Researcher: The target is ZapA, a bacterial cell division protein, here from Chlorobiaceae. The binder is a nanobody, and both chains are numbered sequentially from their first residue.
Target sequence: MEKIDVNVYGDSYPLRVERRELTEKAARDVDKVMRLFAEKAPTFESSKLAVLTAISFAEKKIELEEEMASLKQNIARLNVFLRQNLS
Starting nanobody: EVQLVESGGGLVQPGGSLRLSCAASGRTFGFNRMGWYRQAPGKGRELVAGISSVGRTTGYADSVKGRFTISRDNAKNTLYLQMNSLRPEDTAVYYCAFHLGFGRFRADDEFAYWGQGTLVTVSS

This is the structural model for those sequences.
Amino acid sequence: MEKIDVNVYGDSYPLRVERRELTEKAARDVDKVMRLFAEKAPTFESSKLAVLTAISFAEKKIELEEEMASLKQNIARLNVFLRQNLS
Amino acid sequence: EVQLVESGGGLVQPGGSLRLSCAASGRTFGFNRMGWYRQAPGKGRELVAGISSVGRTTGYADSVKGRFTISRDNAKNTLYLQMNSLRPEDTAVYYCAFHLGFGRFRADDEFAYWGQGTLVTVSS
């Protein structure tokens, strides 16, 4: 466990983390998306920007889960095909 | 700040093909939703094709279904539009869009970032 400070949208957050580089990258991604929303909605408070950002990442997570499930199915079908057509 | 640069436009004969590219500069983790739009002279900008953030879901305007294919390479941060069986009515400036928001693909999306456009002319 390692203690780090990440900066997101002007604030510092102390965290205890297992994988430093992973969490630092995640914090930078959150900061970037918050700033993109701020460019389009400059009057929004940081709490609203954070919620919009969280929804954006949650939606992408869901789509990635769907893609993984589809890939697992495709691999299973390929394995059946190969077993049936080799030898 | 998201910068988008379209390329691949040009003059082509009816029935021909072109492949448009849109390079997104800047650091983007968002497999964000992207779309291709076009604007013919004297007309409004209209949706041509949209693609979800990871590329799993695509949608097309009826006028281009079966002829155009949208795709993306998220490792290269690049969006593509393969245009086949081109017709004179496909003549337009084509724009790529990066959609930050969550709604339907719309030309008036206030949360969209836009490229400068690339001209496609389909003429005999």
Which part of ZapA does the nanobody face?

Modeller: A helical surface with two characters. One part is greasy, built around the target's Leu36, Phe37, Leu52 and Ile55, with Lys40 at its edge. The other is acidic, with the target's Glu59, Glu63 and Glu67 near Leu64. In the starting model, the nanobody's third loop (CDR3) covers the greasy part and its second loop (CDR2) lies along the acidic one. Every binding effect discussed here is the output of a structure prediction model, as are the structures; none was measured in a laboratory.

Researcher: The first candidate carries V54I, in CDR2. What does one extra carbon do?

Modeller: Computed binding stays level, so the best design so far is still the starting one. Val54 packs on the target's Glu63 and Leu64, and its backbone hydrogen-bonds to Glu63. Ile54 keeps all of that and also reaches Glu67. The added contact is probably too small to matter.

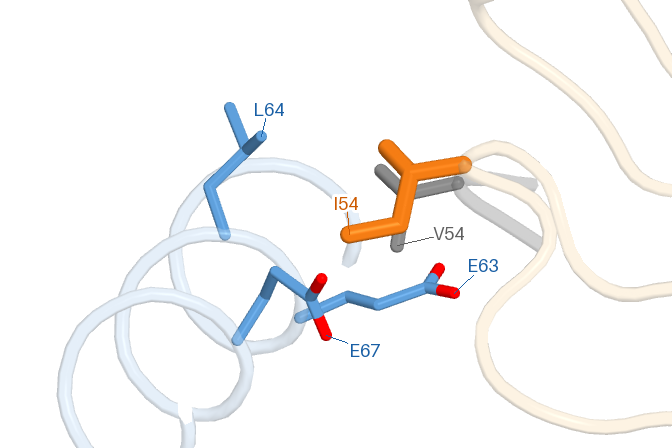
Close-up of V54I, with the old side chain in gray, the new one in orange and the target's Glu63, Leu64 and Glu67 in blue. Throughout, dashed lines are the polar contacts of just the one model drawn; the discussion ignores those that don't recur across predictions.

Researcher: Next door in CDR2 is S53D, which swaps a small polar residue for an acid.

Modeller: No real change in computed binding, and the starting design remains the reference. Ser53 hydrogen-bonds to the target's Glu63 through both backbone and side chain. Asp53 loses both bonds and sits near Glu63 with the same charge. Elsewhere, the binder's Arg33 gains salt bridges with Glu59 and Glu63, which may offset the loss.

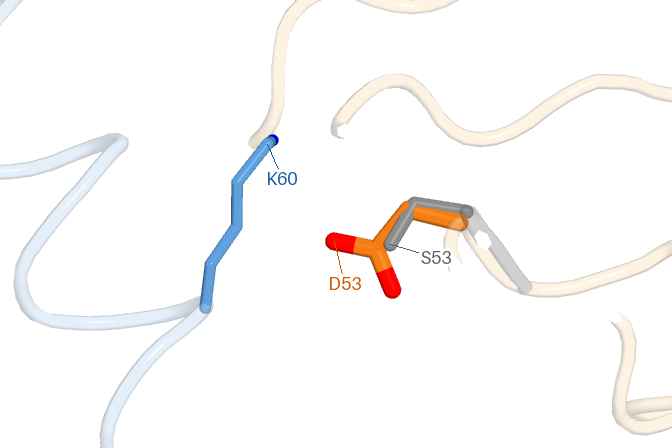
Close-up of S53D, with the old binder laid onto the new pose and the target's Lys60 drawn.

Researcher: Now CDR3. The mutation is A112D, a small residue turned into a charged one.

Modeller: Computed binding goes down sharply, and the mutation is dropped. Ala112 offers a backbone hydrogen bond to the target's Lys40. With Asp112 the model finds no pose it trusts, so there are no new contacts to read. An acid near a lysine could have been attractive, so charge alone doesn't explain the result.

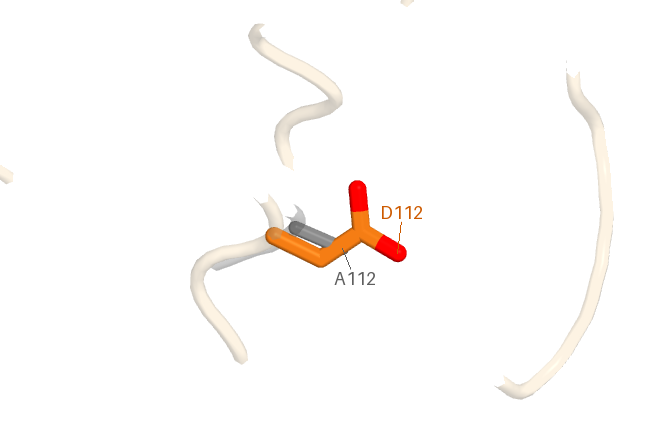
Close-up of A112D, where no target residue is close enough to be drawn.

Researcher: One position earlier, F111D replaces a large aromatic residue with an acid.

Modeller: This one also takes computed binding far down, leaving the starting design in place. Phe111 packs on the target's Phe37, Lys40 and Ala41. Asp111 leaves the model without a reliable placement. The likely reason is that a small, charged side chain can't replace a greasy ring against Phe37.

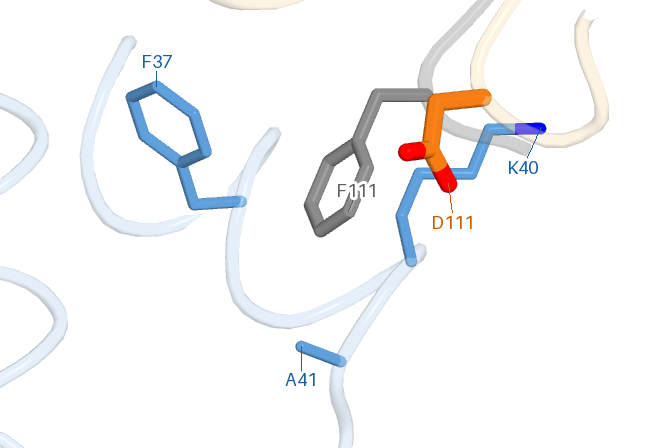
Close-up of F111D beside the target's Phe37, Lys40 and Ala41.

Researcher: Then L100F, still in CDR3: one greasy side chain for another, this time aromatic.

Modeller: Computed binding goes up, and L100F is carried forward. Leu100 packs on the target's Leu36 and Phe37. Phe100 keeps both, adds Lys40, and gains a backbone hydrogen bond to Lys60. In CDR1, Arg27 now packs on Arg35 and Leu36, and Thr28 gains a backbone bond to Lys32. The cost is in CDR2, where Ser52 and Ser53 lose their hydrogen bonds to Glu63. The larger greasy surface plausibly helps.

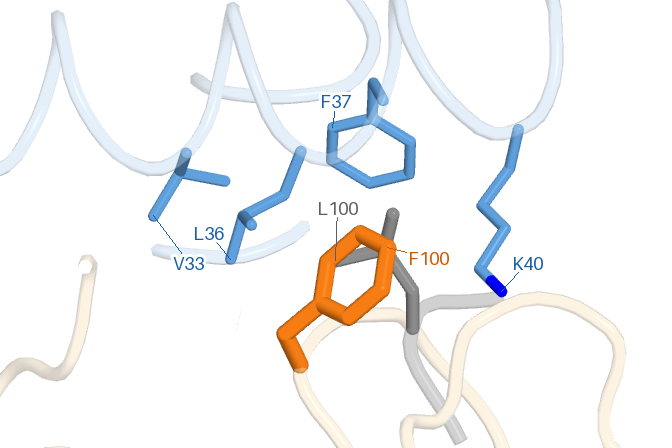
Close-up of L100F with the target's Val33, Leu36, Phe37 and Lys40.

Researcher: With Phe100 in place, position 112 comes up again, as A112F.

Modeller: A large drop in computed binding, so Ala112 stays. Its backbone bond to the target's Lys40 can't be traced in the new model, which gives no dependable pose. Asp and Phe differ in charge and polarity, but both are bigger than Ala, so limited room at this position is a reasonable inference.

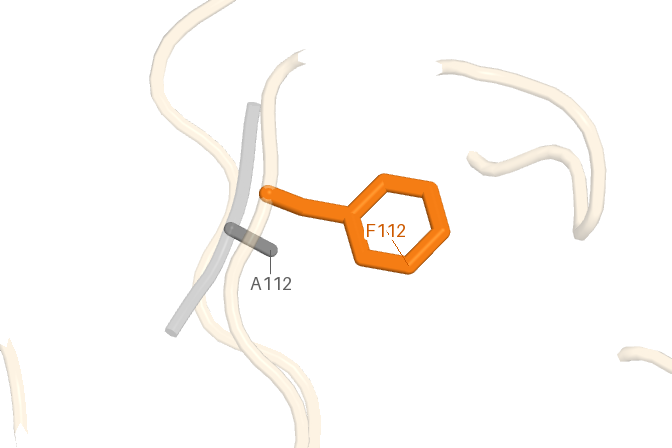
Close-up of A112F, with no target residue near enough to be drawn.

Researcher: E110Y, also in CDR3, exchanges an acid for an aromatic residue with a hydroxyl.

Modeller: Computed binding barely moves, and the best design so far keeps Glu110. That residue makes only marginal contact with the target's Lys40. Tyr110 packs on Lys40 and its side chain hydrogen-bonds to the lysine's backbone, but the binder's Val54 loses its packing on Leu64. The gain and the loss may roughly cancel.

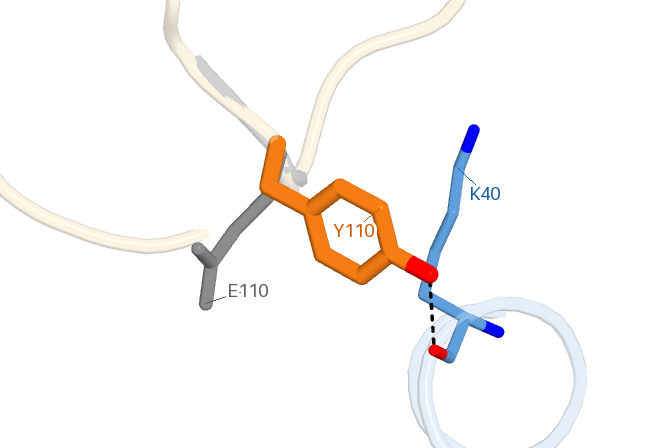
Close-up of E110Y at the target's Lys40.

Researcher: What about Y113Q, near the end of CDR3? It keeps a polar group but removes the ring.

Modeller: It sends computed binding down by a wide margin, and Tyr113 is retained. Tyr113 packs on the target's Leu36, Glu39 and Lys40 and hydrogen-bonds to Glu39. With Gln113 no trustworthy pose emerges. Gln can still hydrogen-bond, so the missing ring is the likelier problem.

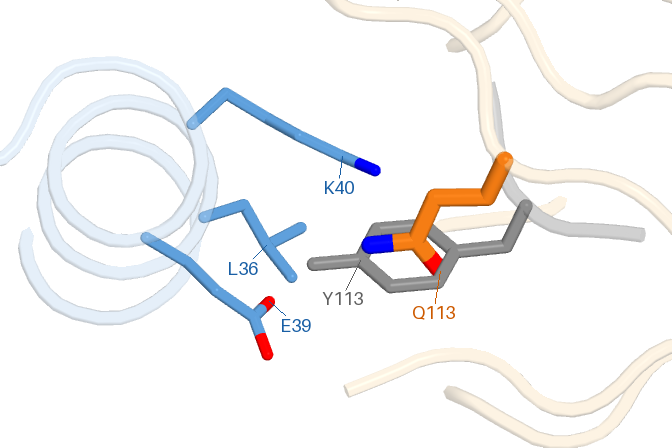
Close-up of Y113Q with the target's Leu36, Glu39 and Lys40.

Researcher: Back in CDR2, S52K puts a long, positively charged side chain where a short polar one was.

Modeller: Up goes computed binding, and S52K joins L100F in the best design so far. Ser52 has a hydrogen bond to the target's Glu67; Lys52 forms salt bridges with both Glu63 and Glu67. Val54 gives up its packing on Leu64, and Arg56 its packing on Leu71. A positive charge facing two acids is the natural explanation.

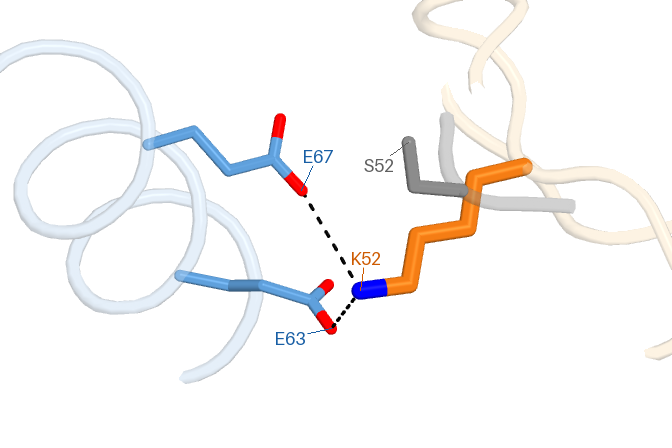
Close-up of S52K facing the target's Glu63 and Glu67.

Researcher: F98L, at the start of CDR3, trades an aromatic residue for a smaller greasy one.

Modeller: Computed binding falls a long way, so Phe98 stays. Its own contacts don't explain this: it only grazes the target's Leu36, and Leu98 has no lasting contact. The losses lie elsewhere, as Phe100 drops its backbone bond to Lys60 and Phe111 its packing on Lys40. Phe98 may matter mainly by supporting the loop.

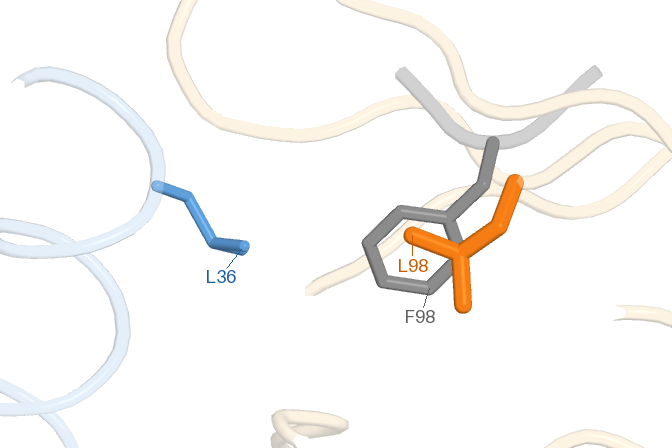
Close-up of F98L near the target's Leu36.

Researcher: Moving to CDR1, R27L removes a positive charge but keeps a greasy side chain.

Modeller: Much lower computed binding, and Arg27 is kept. Arg27 packs on the target's Lys32, Arg35 and Leu36, although it sits near Arg35 with the same charge. Leu27 relieves that clash of charges but holds no steady contact, and Val2 and Thr28 lose theirs with Leu36 and Lys32. Arg's greater length may be what counts.

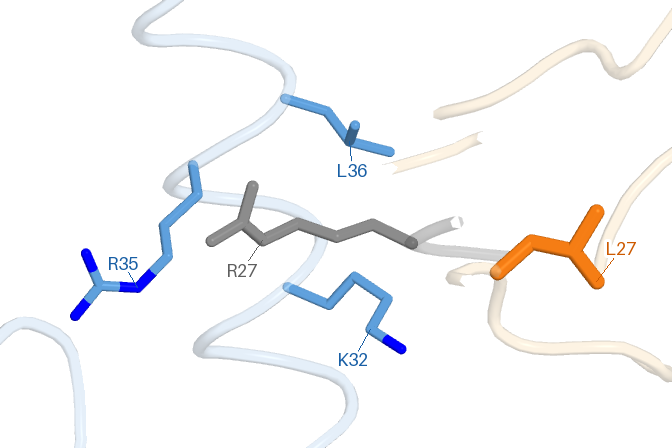
Close-up of R27L with the target's Lys32, Arg35 and Leu36.

Researcher: Position 100 returns with F100Y, which keeps the ring and adds a hydroxyl.

Modeller: Computed binding drops heavily, and Phe100 remains. Tyr100 still packs on the target's Leu36 and Phe37, and its side chain hydrogen-bonds to Leu36's backbone. Gone are the packing on Lys40 and the backbone bond to Lys60. The polar hydroxyl probably sits poorly in a greasy spot.

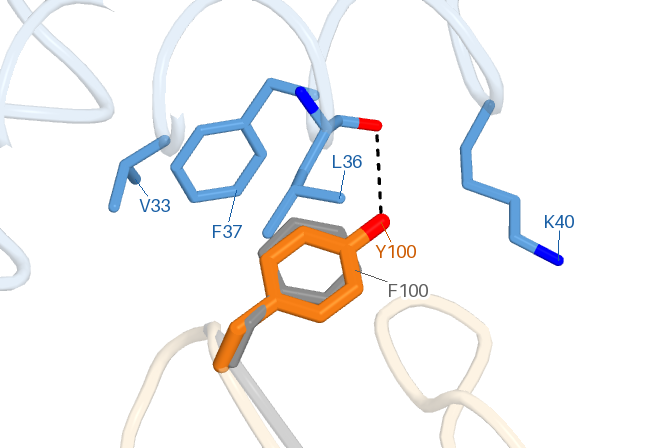
Close-up of F100Y with the target's Val33, Leu36, Phe37 and Lys40.

Researcher: T28I, in CDR1, replaces a small polar residue with a greasy one.

Modeller: Far weaker computed binding, so Thr28 is kept. Its backbone hydrogen bond to the target's Lys32 disappears, and Ile28 finds no stable contact of its own. Neighbouring Arg27 also stops packing on Arg35. Ile's bulkier, nonpolar side chain may disturb this part of the loop.

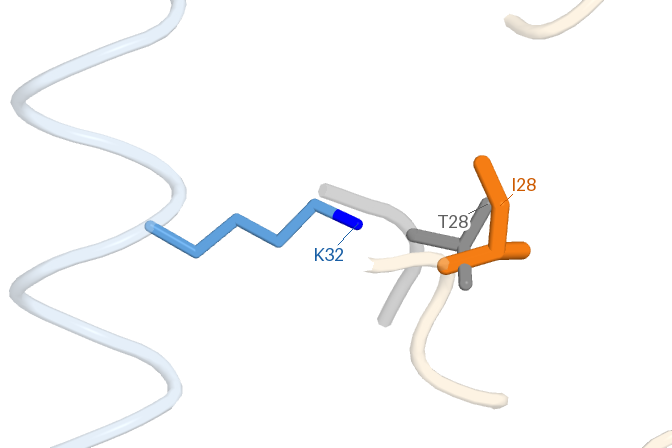
Close-up of T28I at the target's Lys32.

Researcher: F100L puts the starting residue back at position 100, now alongside Lys52.

Modeller: The reversal costs a great deal of computed binding, and Phe100 stays. Leu100 packs on the target's Leu36 and Phe37 but not Lys40, and its backbone bond shifts from Lys60 to Ser56. New bonds from Arg33, Ser53 and Tyr113 don't make up for it. The smaller greasy surface is a likely cause, in line with the earlier gain from L100F.

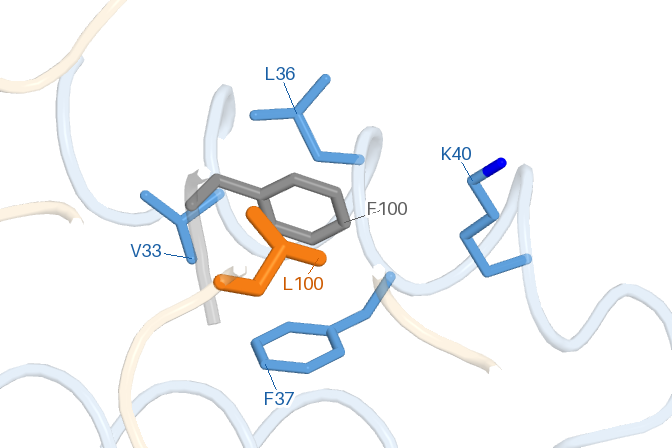
Close-up of F100L with the target's Val33, Leu36, Phe37 and Lys40.

Researcher: And Y113R, a long positive side chain in place of the tyrosine?

Modeller: Computed binding plunges, and Tyr113 holds its place. It packs on the target's Leu36 and Lys40 and hydrogen-bonds to Glu39. Arg113 could in principle pair with Glu39, yet the model reaches no convincing pose. As with Gln, the aromatic ring is lost, which fits both results.

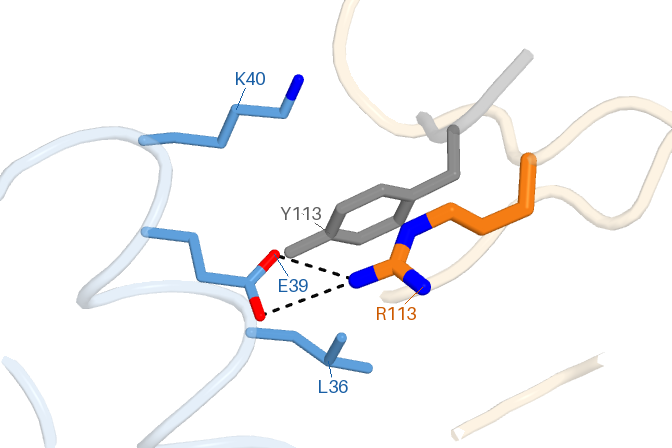
Close-up of Y113R with the target's Leu36, Glu39 and Lys40.

Researcher: T28D gives position 28 an acid instead.

Modeller: Again computed binding goes down steeply, and Thr28 stays. Asp28 gains a salt bridge with the target's Lys25 but lies near Asp29, which has the same charge. The backbone bond to Lys32 is lost, as it is with Ile28, and Val2, Arg27 and Phe29 each lose some packing. One new salt bridge evidently doesn't compensate.

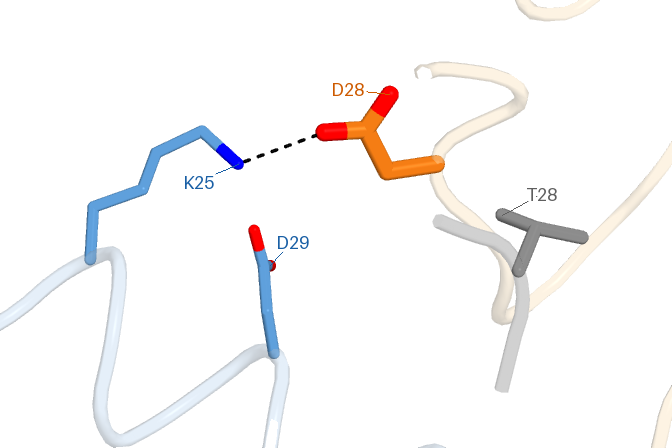
Close-up of T28D between the target's Lys25 and Asp29.

Researcher: F31H, in CDR1, swaps a greasy ring for a smaller, more polar one.

Modeller: Computed binding is far lower, so Phe31 is kept. Phe31 packs on the target's Lys60 and Leu64, whereas His31 packs on Phe57 instead. Thr28's backbone bond to Lys32 goes too, along with Phe29's packing on Leu36 and Lys60. His is probably too polar to replace Phe beside Leu64.

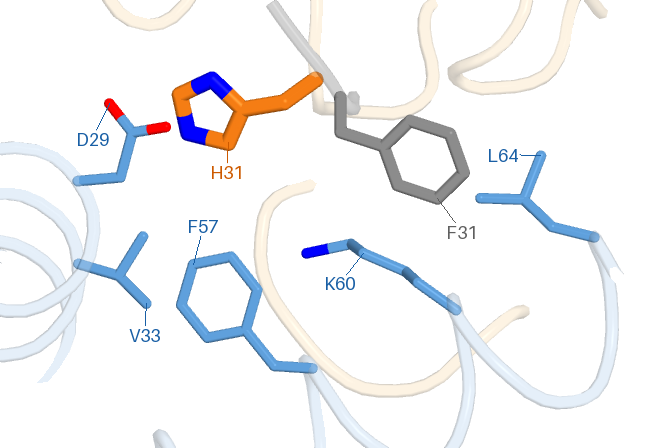
Close-up of F31H with the target's Asp29, Val33, Phe57, Lys60 and Leu64.

Researcher: Which design stands at the end?

Modeller: The starting nanobody with L100F and S52K. Its computed binding is higher than the start's, though the model is only moderately confident in the interface.
Final nanobody: EVQLVESGGGLVQPGGSLRLSCAASGRTFGFNRMGWYRQAPGKGRELVAGIKSVGRTTGYADSVKGRFTISRDNAKNTLYLQMNSLRPEDTAVYYCAFHFGFGRFRADDEFAYWGQGTLVTVSS

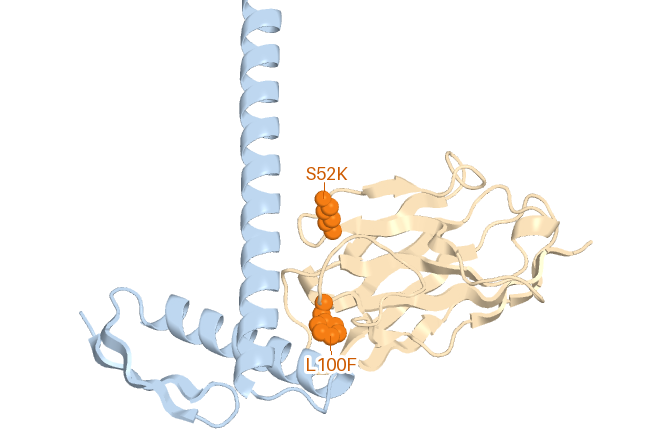
The whole final complex, with the target in pale blue, the binder in pale orange and the side chains that differ from the start as orange spheres.

Researcher: So what does this target want from a binder?

Modeller: The predictions favor a greasy CDR3 against the target's Leu36 and Phe37. Position 100 does best with Phe; Leu and Tyr both fall short. Position 111 wants a greasy ring rather than an acid, and position 113 wants Tyr, since neither Gln nor Arg replaces it. Position 112 favors small Ala, and Phe98 is worth keeping even though its contacts don't show why.

Against the acidic patch, the predictions favor a positive charge at position 52, reaching Glu63 and Glu67. In CDR1 they favor keeping Arg27, Thr28 and Phe31. Positions 53, 54 and 110 look tolerant of the single changes tried, so they offer freedom more than gain.

What to avoid is bulk at 112, lost rings at 111 and 113, and polar replacements for the Phe at 100 or 31. A new hydrogen bond or salt bridge is no guarantee either: F100Y and T28D each gain one and still lose heavily in computed binding.